# A minibinder against a Peptoniphilus DNA repair methyltransferase

The starting design was a helical minibinder of 91 residues, set against methylated-DNA--[protein]-cysteine S-methyltransferase from Peptoniphilus.

Target sequence: MNKEVFETSISWLNIYFNGENPHFLPKYSLGEISDFRQLVYGDLLKLSFGEVAFYSYIGEKIAVKKNINSMSSRAVGTAIGKNPISIIIPCHRIIRKDLNIGNYDGGFENKKNLLELEGNTIKDFKIVK

Starting design: RFEAFDAIARRYEPRPRFARNLERLKARIAAALRESTSREDREYRLIYQLISTSAEMYVVERRARGRRVSASEYAELFRELREAVEEARRR

Here is the predicted structure of the unmutated complex.
């Protein structure tokens, strides 16, 4: 097992779970993934600690990069659900347009806890800030 | 293949959210072993599943205990899970 990646990731998580924004990113490799998934995760990584964004925001960013009119939110949601490294690639920061925090591969309670750790307030399944 | 995982699961049986996350980790490890395309790809997939799922389990444990989990408690759980992943990898 790659010891450096493991130790760096533990350091990152310890800072994160103290409610702080780490100022580094653990080394990672996603292996062989589609170009589309690479774009989705790249845009997720630009979301800051405490920030939330909509699925449509990610779709719009990709549409601009590909010079097309629109990108399917369903395709974005599928790519987000396949996120190979939760928390470090912050798919939990993507929510529905009605402010419902929505589904999460790790379970709804885990998503709520991560968003609250980052300073968000959730009431009745929705972000209220 | 998953004897170490099953031993951990028995110890944490009264905690259904922990048990659910552990079953997720087992399933993700099995998929990583099945789907990886190289030895290096397999190593990264296993490390990331271990890290991601263990971090989610840490959040569940913190909420259940009403307190922060100490660095040493987290490291001990993580070590046990790492050893269980290594057992599964070798088989």
């Amino acid at each position: 097992m790659n010891k450096e990646v493991f130790e760096t990731s533990i350091s990152w998580l310890n800072i994160y779970f103290n409610g702080e924004n780490p100022h580094f990113l653990p080394k990672y490799s996603l292996g062989e993934i589609s170009d589309f998934r690479q774009l989705v995760y790249g845009d997720l990584l630009k979301l800051s600690f405490g920030e939330v964004a909509f699925y449509s925001y990610i779709g719009e960013k990709i549409a601009v990069k590909k010079n097309i009119n629109s990108m399917s939110s369903r395709a974005v949601g599928t790519a987000i659900g396949k996120n190979p490294i939760s928390i470090i690639i912050p798919c939990h920061r993507i929510i529905r347009k009605d402010l419902n925090i929505g589904n999460y591969d790790g379970g709804f309670e885990n998503k709520k806890n991560l968003l609250e750790l980052e300073g968000n307030t959730i009431k009745d399944f929705k972000i209220v800030k | 293949r998953f004897e170490a995982f099953d031993a951990i699961a028995r110890r944490y049986e009264p905690r259904p959210r922990f048990a659910r996350n552990l079953e997720r980790l087992k399933a993700r490890i099995a998929a990583a072993l099945r789907e990886s395309t190289s030895r290096e790809d397999r190593e990264y997939r296993l490390i990331y599943q271990l890290i991601s799922t263990s971090a989610e389990m840490y959040v569940v444990e913190r909420r259940a205990r009403g307190r922060r989990v100490s660095a040493s408690e987290y490291a001990e759980l993580f070590r046990e899970l790492r050893e269980a992943v290594e057992e599964a990898r070798r088989r």

The binder's third helix formed most of the interface. Its first turns lay against target loops around Met1, Ser29 and Ile85, and its later turns reached Leu13, Phe17 and Asn113 on the target's helices. The fourth helix covered target Met1, Phe6 and Ile10, while the second contributed a salt bridge from Arg28 to target Asp105.

All structures and binding effects described here were computed and would need confirming by experiment. Each variant was made from the running best, initially the starting design, and residues belong to the binder unless assigned to the target.

## Asp41→Glu/Tyr74→Phe

Asp41, on the third helix, grazed target Gly31, and Tyr74, on the fourth, brushed target Ile10, Leu13 and Asn14. Predicted binding after these mutations was about the same. Phe74 rested against target Leu13, while Glu41 found no lasting partner. Conservative changes at these marginal contacts seemed to matter little, and neither was kept.

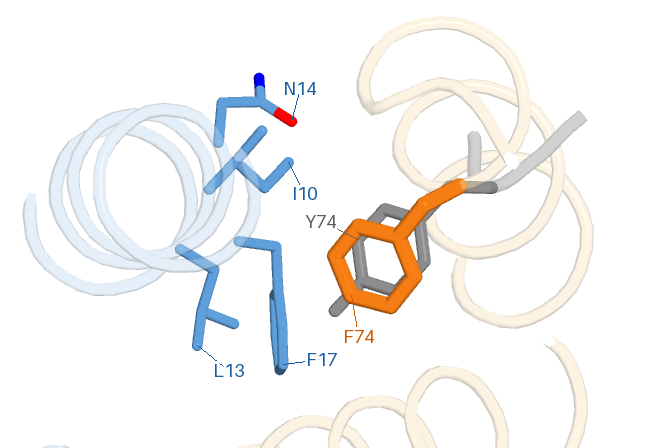
Tyr74→Phe beside target Ile10, Leu13, Asn14 and Phe17, with the old side chain gray, the new one orange and target residues blue. The close-ups each come from a single predicted structure, whose polar contacts are dashed; some don't hold up in repeat predictions, and the text doesn't count them.

## Asn21→Arg/Ser52→Ile/Tyr58→Lys

Asn21, on the second helix, lightly touched target Gly106 and Asn110. On the third, Ser52 hydrogen-bonded to the backbone of target Ser86, and Tyr58 lay against target Phe17. The model indicated impaired binding. No reliable pose emerged, so contacts could not explain the result, although losing the serine hydroxyl or the aromatic packing may have contributed.

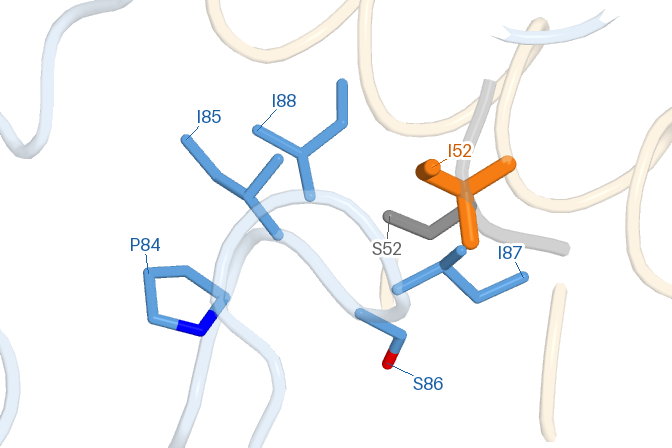
Ser52→Ile with the target loop from Pro84 to Ile88.

## Glu43→Lys/Leu50→Ile

Glu43 hydrogen-bonded to the backbone of target Met1, and Leu50, two turns along, skimmed target Met1 and Phe6. As a variant of the running best, this design was a weaker predicted binder. Its placement was uncertain. A positive charge beside the target's amino terminus may have been unfavorable, but its effect could not be separated from that of Ile50.

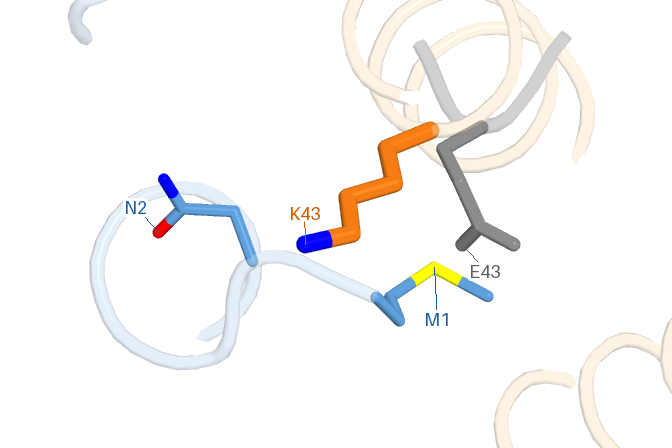
Glu43→Lys with target Met1 and Asn2.

## Val59→Leu/Ala71→Val

Val59, late in the third helix, touched target Phe17 and Asn113, whereas Ala71, early in the fourth, had no stable contact. The variant was predicted to bind the target better and became the running best.

Leu59 reached target Phe17, Asn110 and Leu114, and Val71 met target Asn14 and Phe17. Elsewhere, Arg79 gained a salt bridge to target Glu7 as Arg63 lost one to target Glu116. Together, the larger hydrophobic side chains probably buried the target's Phe17 ring more fully.

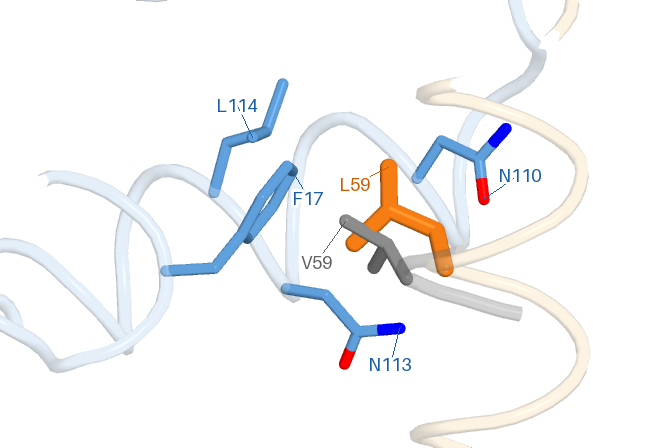
Val59→Leu among target Phe17, Asn110, Asn113 and Leu114.

## Asn21→Phe/Tyr48→Gly

Asn21 now had no steady partner. Tyr48, on the third helix, lay across target Tyr28, Ser29 and Ile85, hydrogen-bonding to that serine's backbone. As a result of these mutations, computed affinity increased greatly, and both were carried forward.

Gly48 only grazed target Ile85, and Phe21 made no lasting contact. However, Tyr44, Arg45 and Ser52 gained packing against target Lys27, Ser29 and Ile85, respectively, although Arg28 lost its salt bridge. Removing the bulky ring may have let the helix settle against the loops, but a contribution from Phe21 could not be excluded.

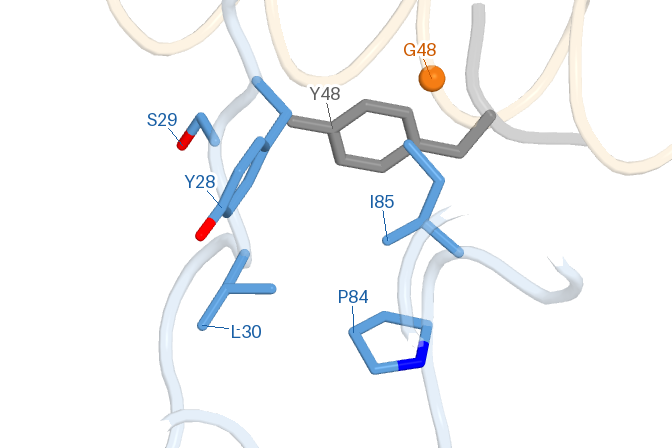
Tyr48→Gly with target Tyr28, Ser29, Leu30, Pro84 and Ile85.

## Glu56→His/Val71→Ala/Phe78→Met

Glu56, on the third helix, hydrogen-bonded to target Ser86. On the fourth, Val71 covered target Leu13, Asn14 and Phe17, and Phe78 touched target Ile10. Modelled binding after these mutations was weaker.

His56 hydrogen-bonded to target Tyr104 and Met78 met target Phe6 and Ile10, but Ala71 kept only a glancing contact with target Asn14. The new interactions apparently did not repay the loss of the valine's packing or the glutamate's bond.

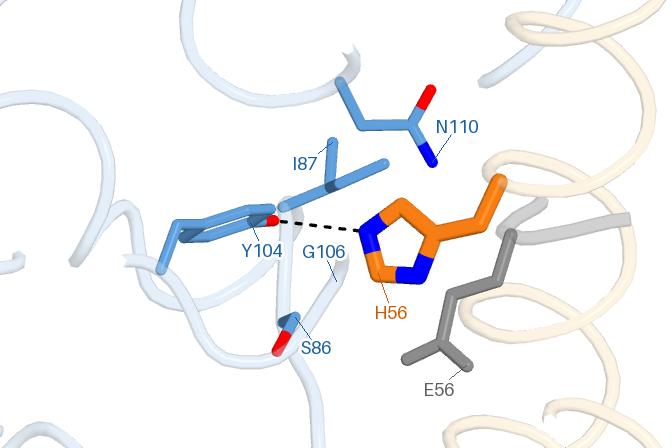
Glu56→His among target Ser86, Ile87, Tyr104, Gly106 and Asn110.

## Tyr44→Leu/Ala55→Gly

Along the third helix, Tyr44 rested on target Val5, Lys27, Tyr28 and Ser29, and Ala55 on target Leu13 and Phe17. The model indicated essentially unaltered binding, so the running best stood. Leu44 kept the tyrosine's partners, suggesting that a ring was unnecessary there. Gly55 gave up packing, perhaps offset by gains such as a salt bridge from Glu40 to target Lys27.

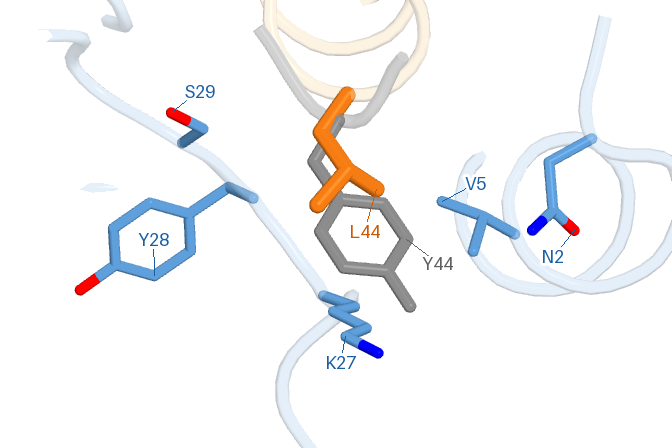
Tyr44→Leu with target Asn2, Val5, Lys27, Tyr28 and Ser29.

## Gln49→Asn/Arg62→Met/Arg63→Asn

Gln49 hydrogen-bonded to the backbone of target Pro84. Near the end of the same helix, Arg62 brushed target Phe17 and Leu117, while Arg63 lay against target Glu109 and bonded to target Asn110. Relative to the running best, this variant was a weaker predicted binder. Met62 packed against target Asn113, but both asparagines made only faint contact, probably being too short to preserve the hydrogen bonds.

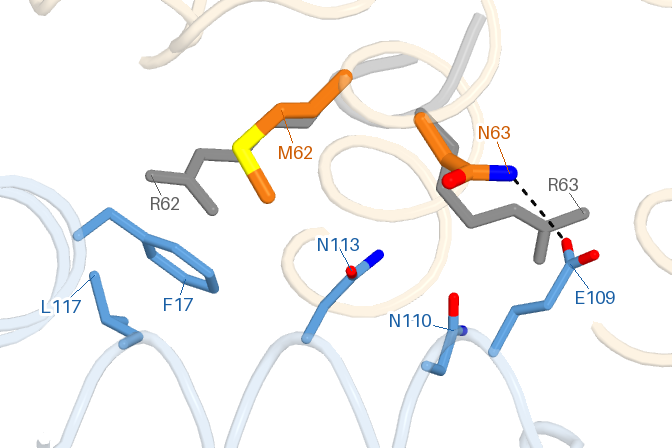
Arg62→Met/Arg63→Asn with target Phe17, Glu109, Asn110, Asn113 and Leu117.

## Ser52→Glu/Arg63→Val/Ser72→Ala

Ser52 sat against target Ile85, Arg63 engaged target Glu109 and Asn110, and Ser72, on the fourth helix, grazed target Asn14. The variant was predicted to bind far worse. Without a dependable pose, the cause remained open. One possibility was that a longer, charged residue at position 52 could not fit against the target loop.

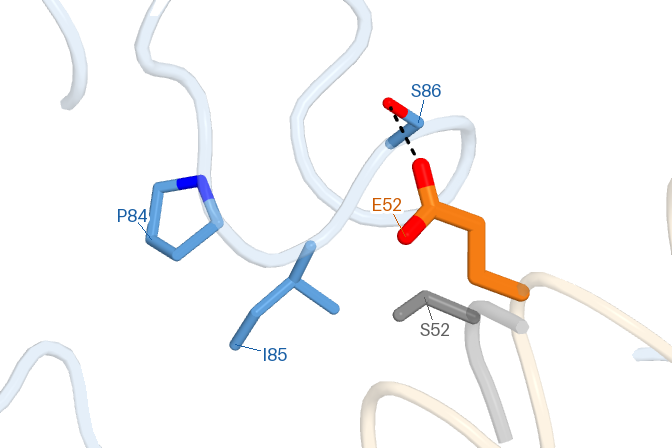
Ser52→Glu with target Pro84, Ile85 and Ser86.

## Tyr44→Leu/Gln49→Tyr/Glu86→Asp

Tyr44 covered target Val5 and Lys27 through Ser29, and Gln49 bonded to the backbone of target Pro84. Glu86, late in the fourth helix, touched target Met1 and bonded to its backbone. As a result of these mutations, predicted affinity increased, giving a new running best.

Leu44 and Asp86 preserved their predecessors' contacts. Tyr49 exchanged the hydrogen bond for packing against target Pro84, where Arg28 joined it. Aromatic rings pair well with proline, making Tyr49 a plausible contributor, though it was not tested alone.

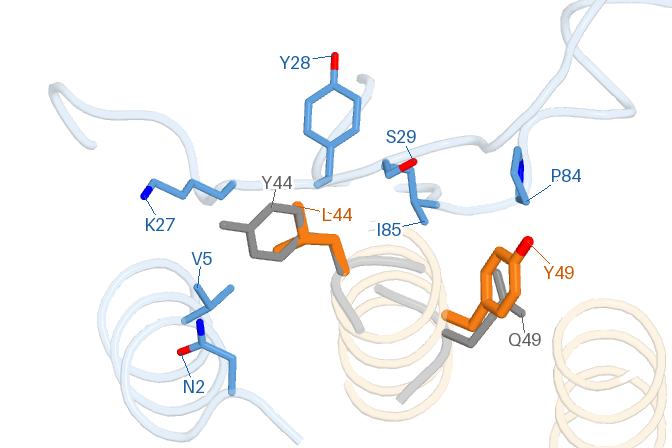
Tyr44→Leu/Gln49→Tyr with target Val5, Lys27, Tyr28, Ser29, Pro84 and Ile85.

## Val60→Thr/Arg62→Gly

Late in the third helix, Val60 just reached target Asn110, and Arg62 now hydrogen-bonded to the backbone of target Phe17. Computed binding after these mutations was weaker. Thr60 gained a hydrogen bond to target Asn110, but Gly62 had no stable contact. Losing the arginine's bond, together with glycine's tendency to loosen helices, may have outweighed the gain.

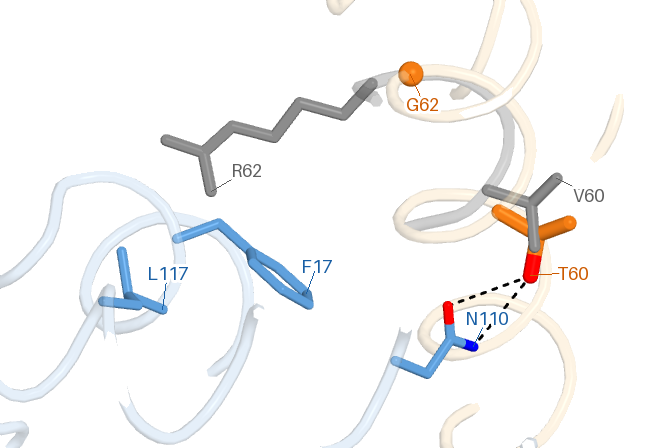
Val60→Thr/Arg62→Gly with target Phe17, Asn110 and Leu117.

## Arg63→Gly/Arg82→Gly

Arg63 leaned on target Glu109, and Arg82, on the fourth helix, covered target Met1 and Phe6. The model indicated impaired binding. Both glycines scarcely reached the target, and Ala55 and Val71 lost their packing against target Leu13. Arginine offers a long hydrocarbon stem as well as a charge, and removing that surface probably loosened the interface.

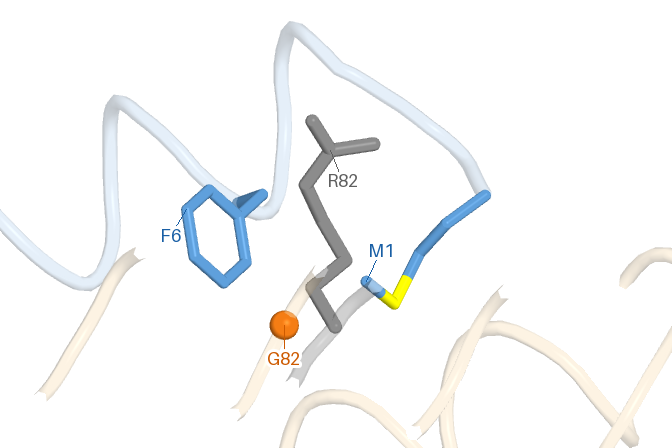
Arg82→Gly with target Met1 and Phe6.

## Glu43→Phe/Gly48→Phe

Glu43 touched target Met1 and bonded to the backbone of target Asn2, while Gly48 skimmed target Ile85. As a variant of the running best, this design was expected to be a far weaker binder. It could not be placed reliably. Renewed crowding at position 48 would agree with the earlier gain when tyrosine was removed, but Phe43 also lacked the glutamate's hydrogen-bonding group.

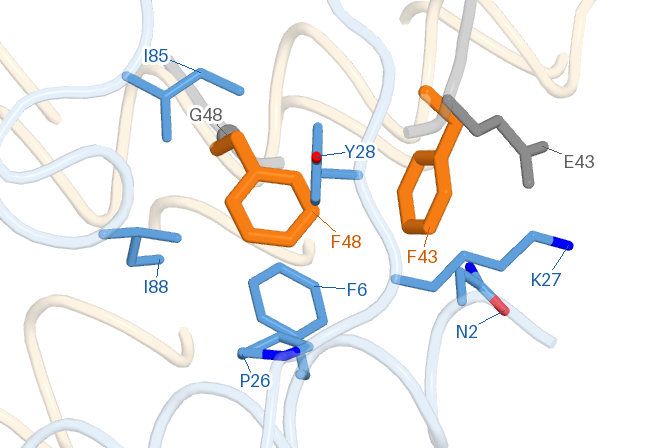
Glu43→Phe/Gly48→Phe with target Asn2, Phe6, Pro26, Lys27, Tyr28, Ile85 and Ile88.

## Val60→Thr/Tyr74→Phe/Arg82→Gly

Val60 brushed target Asn110, Tyr74 had no lasting contact, and Arg82 lay over target Met1 and Phe6. The variant bound far worse in the model.

Thr60 again bonded to target Asn110, Phe74 remained unengaged, and Gly82 hardly touched the arginine's former partners. As in the other Gly82 variant, Ile51 lost its packing against target Phe6 and Ala55 against target Leu13. This suggested a supporting role for Arg82, although the contacts did not explain why this decline was larger.

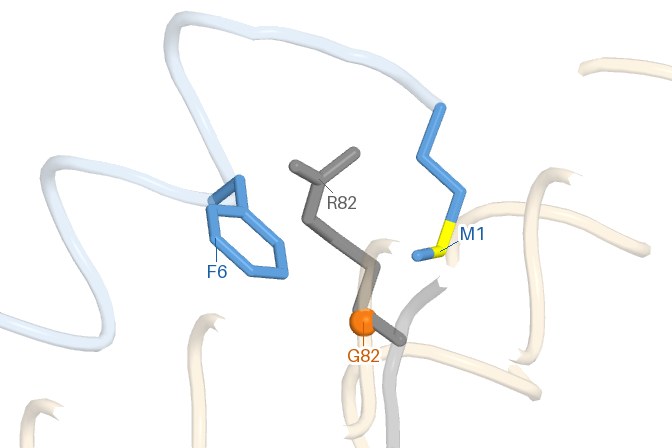
Arg82→Gly beside target Met1 and Phe6.

## Ile47→Gly/Arg63→Tyr

Ile47, on the third helix, nestled among target Met1, Asn2, Val5 and Phe6, and Arg63 touched target Glu109. As a result of these mutations, modelled affinity decreased. Tyr63 found target Asn113, but Gly47 only grazed target Met1, and the neighboring Glu43, Leu44 and Ile51 each lost some packing. Removing the isoleucine likely left a gap in a largely hydrophobic cluster.

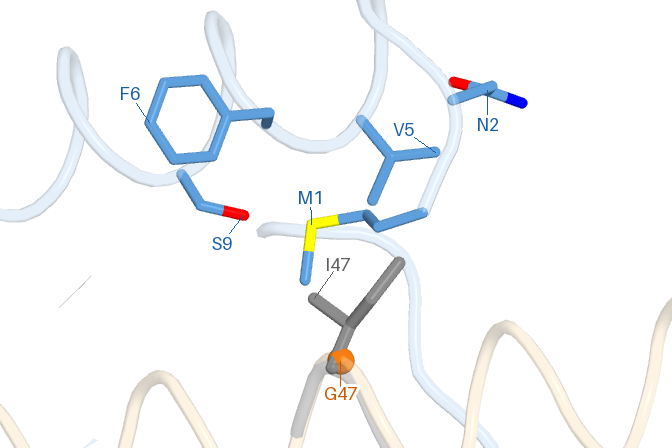
Ile47→Gly among target Met1, Asn2, Val5, Phe6 and Ser9.

## Tyr49→Asp/Val71→Lys

Tyr49 rested on target Pro84, and Val71 on target Leu13, Asn14 and Phe17. Predicted binding after these mutations was weaker. Asp49 scarcely met the proline, and Lys71 held no steady contact. Both mutations introduced charge opposite mostly nonpolar surfaces, so either could have contributed.

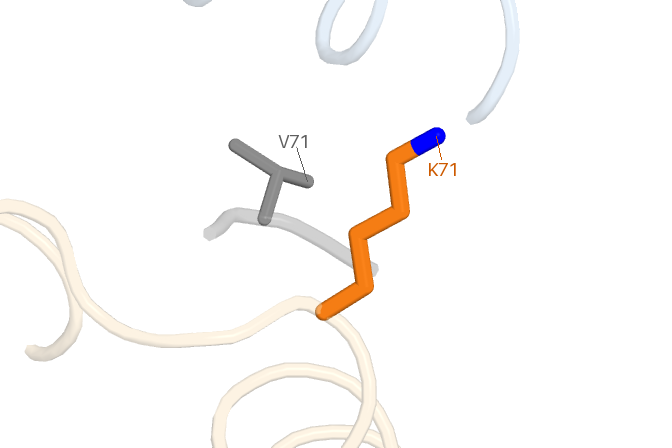
Val71→Lys, with the old binder laid onto the new pose and no target residue close enough to draw.

## Tyr49→Gln/Glu56→Leu

Tyr49 covered target Pro84. Glu56 by now hydrogen-bonded to target Ser86, Tyr104 and Asn110 and lay against target Ile87. The model indicated severely impaired binding.

Gln49 recovered its backbone bond to target Pro84, while Leu56 merely rested against target Ser86 and Asp105. Because glutamine had served in earlier running bests, the lost polar network at position 56 seemed the likelier main cause, with the loss of the tyrosine possibly adding to it.

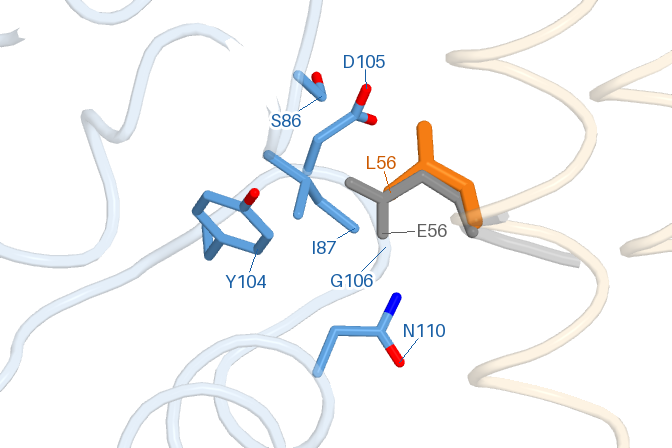
Glu56→Leu among target Ser86, Ile87, Tyr104, Asp105, Gly106 and Asn110.

## Leu50→Met/Arg63→Gly/Ser70→Ile

Leu50 packed against target Met1 and Phe6, and Arg63 against target Glu109. Ser70, in the loop before the fourth helix, had no steady partner. Relative to the running best, this variant was a much weaker predicted binder.

Met50 and Gly63 made only slight contact, and Ile70 remained unengaged. Ser52 and Glu56 also each lost a hydrogen bond to target Ser86, suggesting a shift of the helix that could not be traced to any one mutation.

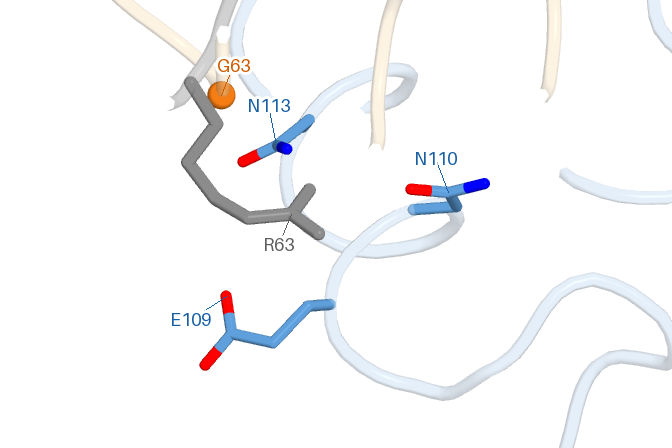
Arg63→Gly with target Glu109, Asn110 and Asn113.

## The resulting design

The best design overall carried Asn21→Phe/Tyr44→Leu/Tyr48→Gly/Gln49→Tyr/Val59→Leu/Ala71→Val/Glu86→Asp. It was predicted to bind far better than the starting design, through a confidently modelled interface.

Final sequence: RFEAFDAIARRYEPRPRFARFLERLKARIAAALRESTSREDRELRLIGYLISTSAEMYLVERRARGRRVSVSEYAELFRELREAVDEARRR

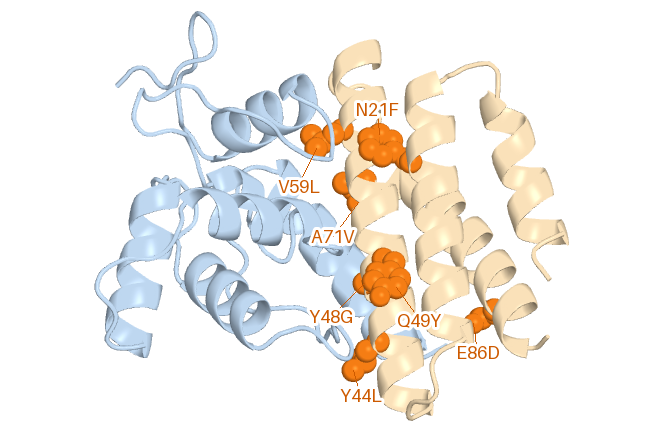
The final complex, with the target pale blue, the binder pale orange and side chains that differ from the start shown as orange spheres.

## What this target wants from a binder

Because mutations always came in groups, preferences at single positions remain inferences. The predictions favored nonpolar cover for two target patches. Around target Met1, Val5 and Phe6, this came from Ile47, Leu50, Ile51 and the long side chain of Arg82, with leucine or tyrosine at position 44. Around target Leu13 and Phe17, it came from medium-sized aliphatic residues at positions 59 and 71, alongside Ala55, Tyr58 and Phe78.

Along the target loop from Pro84 to Ile87, the predictions favored glycine at position 48, tyrosine at 49, a small hydrogen-bonding serine at 52, and a glutamate at 56 linking target Ser86, Tyr104 and Asn110. Long polar side chains at 62 and 63 appeared useful for their reach.

The predictions argued against bulk at 48 or 52, leucine at 56, charge at 49 or 71, lysine or phenylalanine at 43, and glycine at 47, 62, 63 or 82.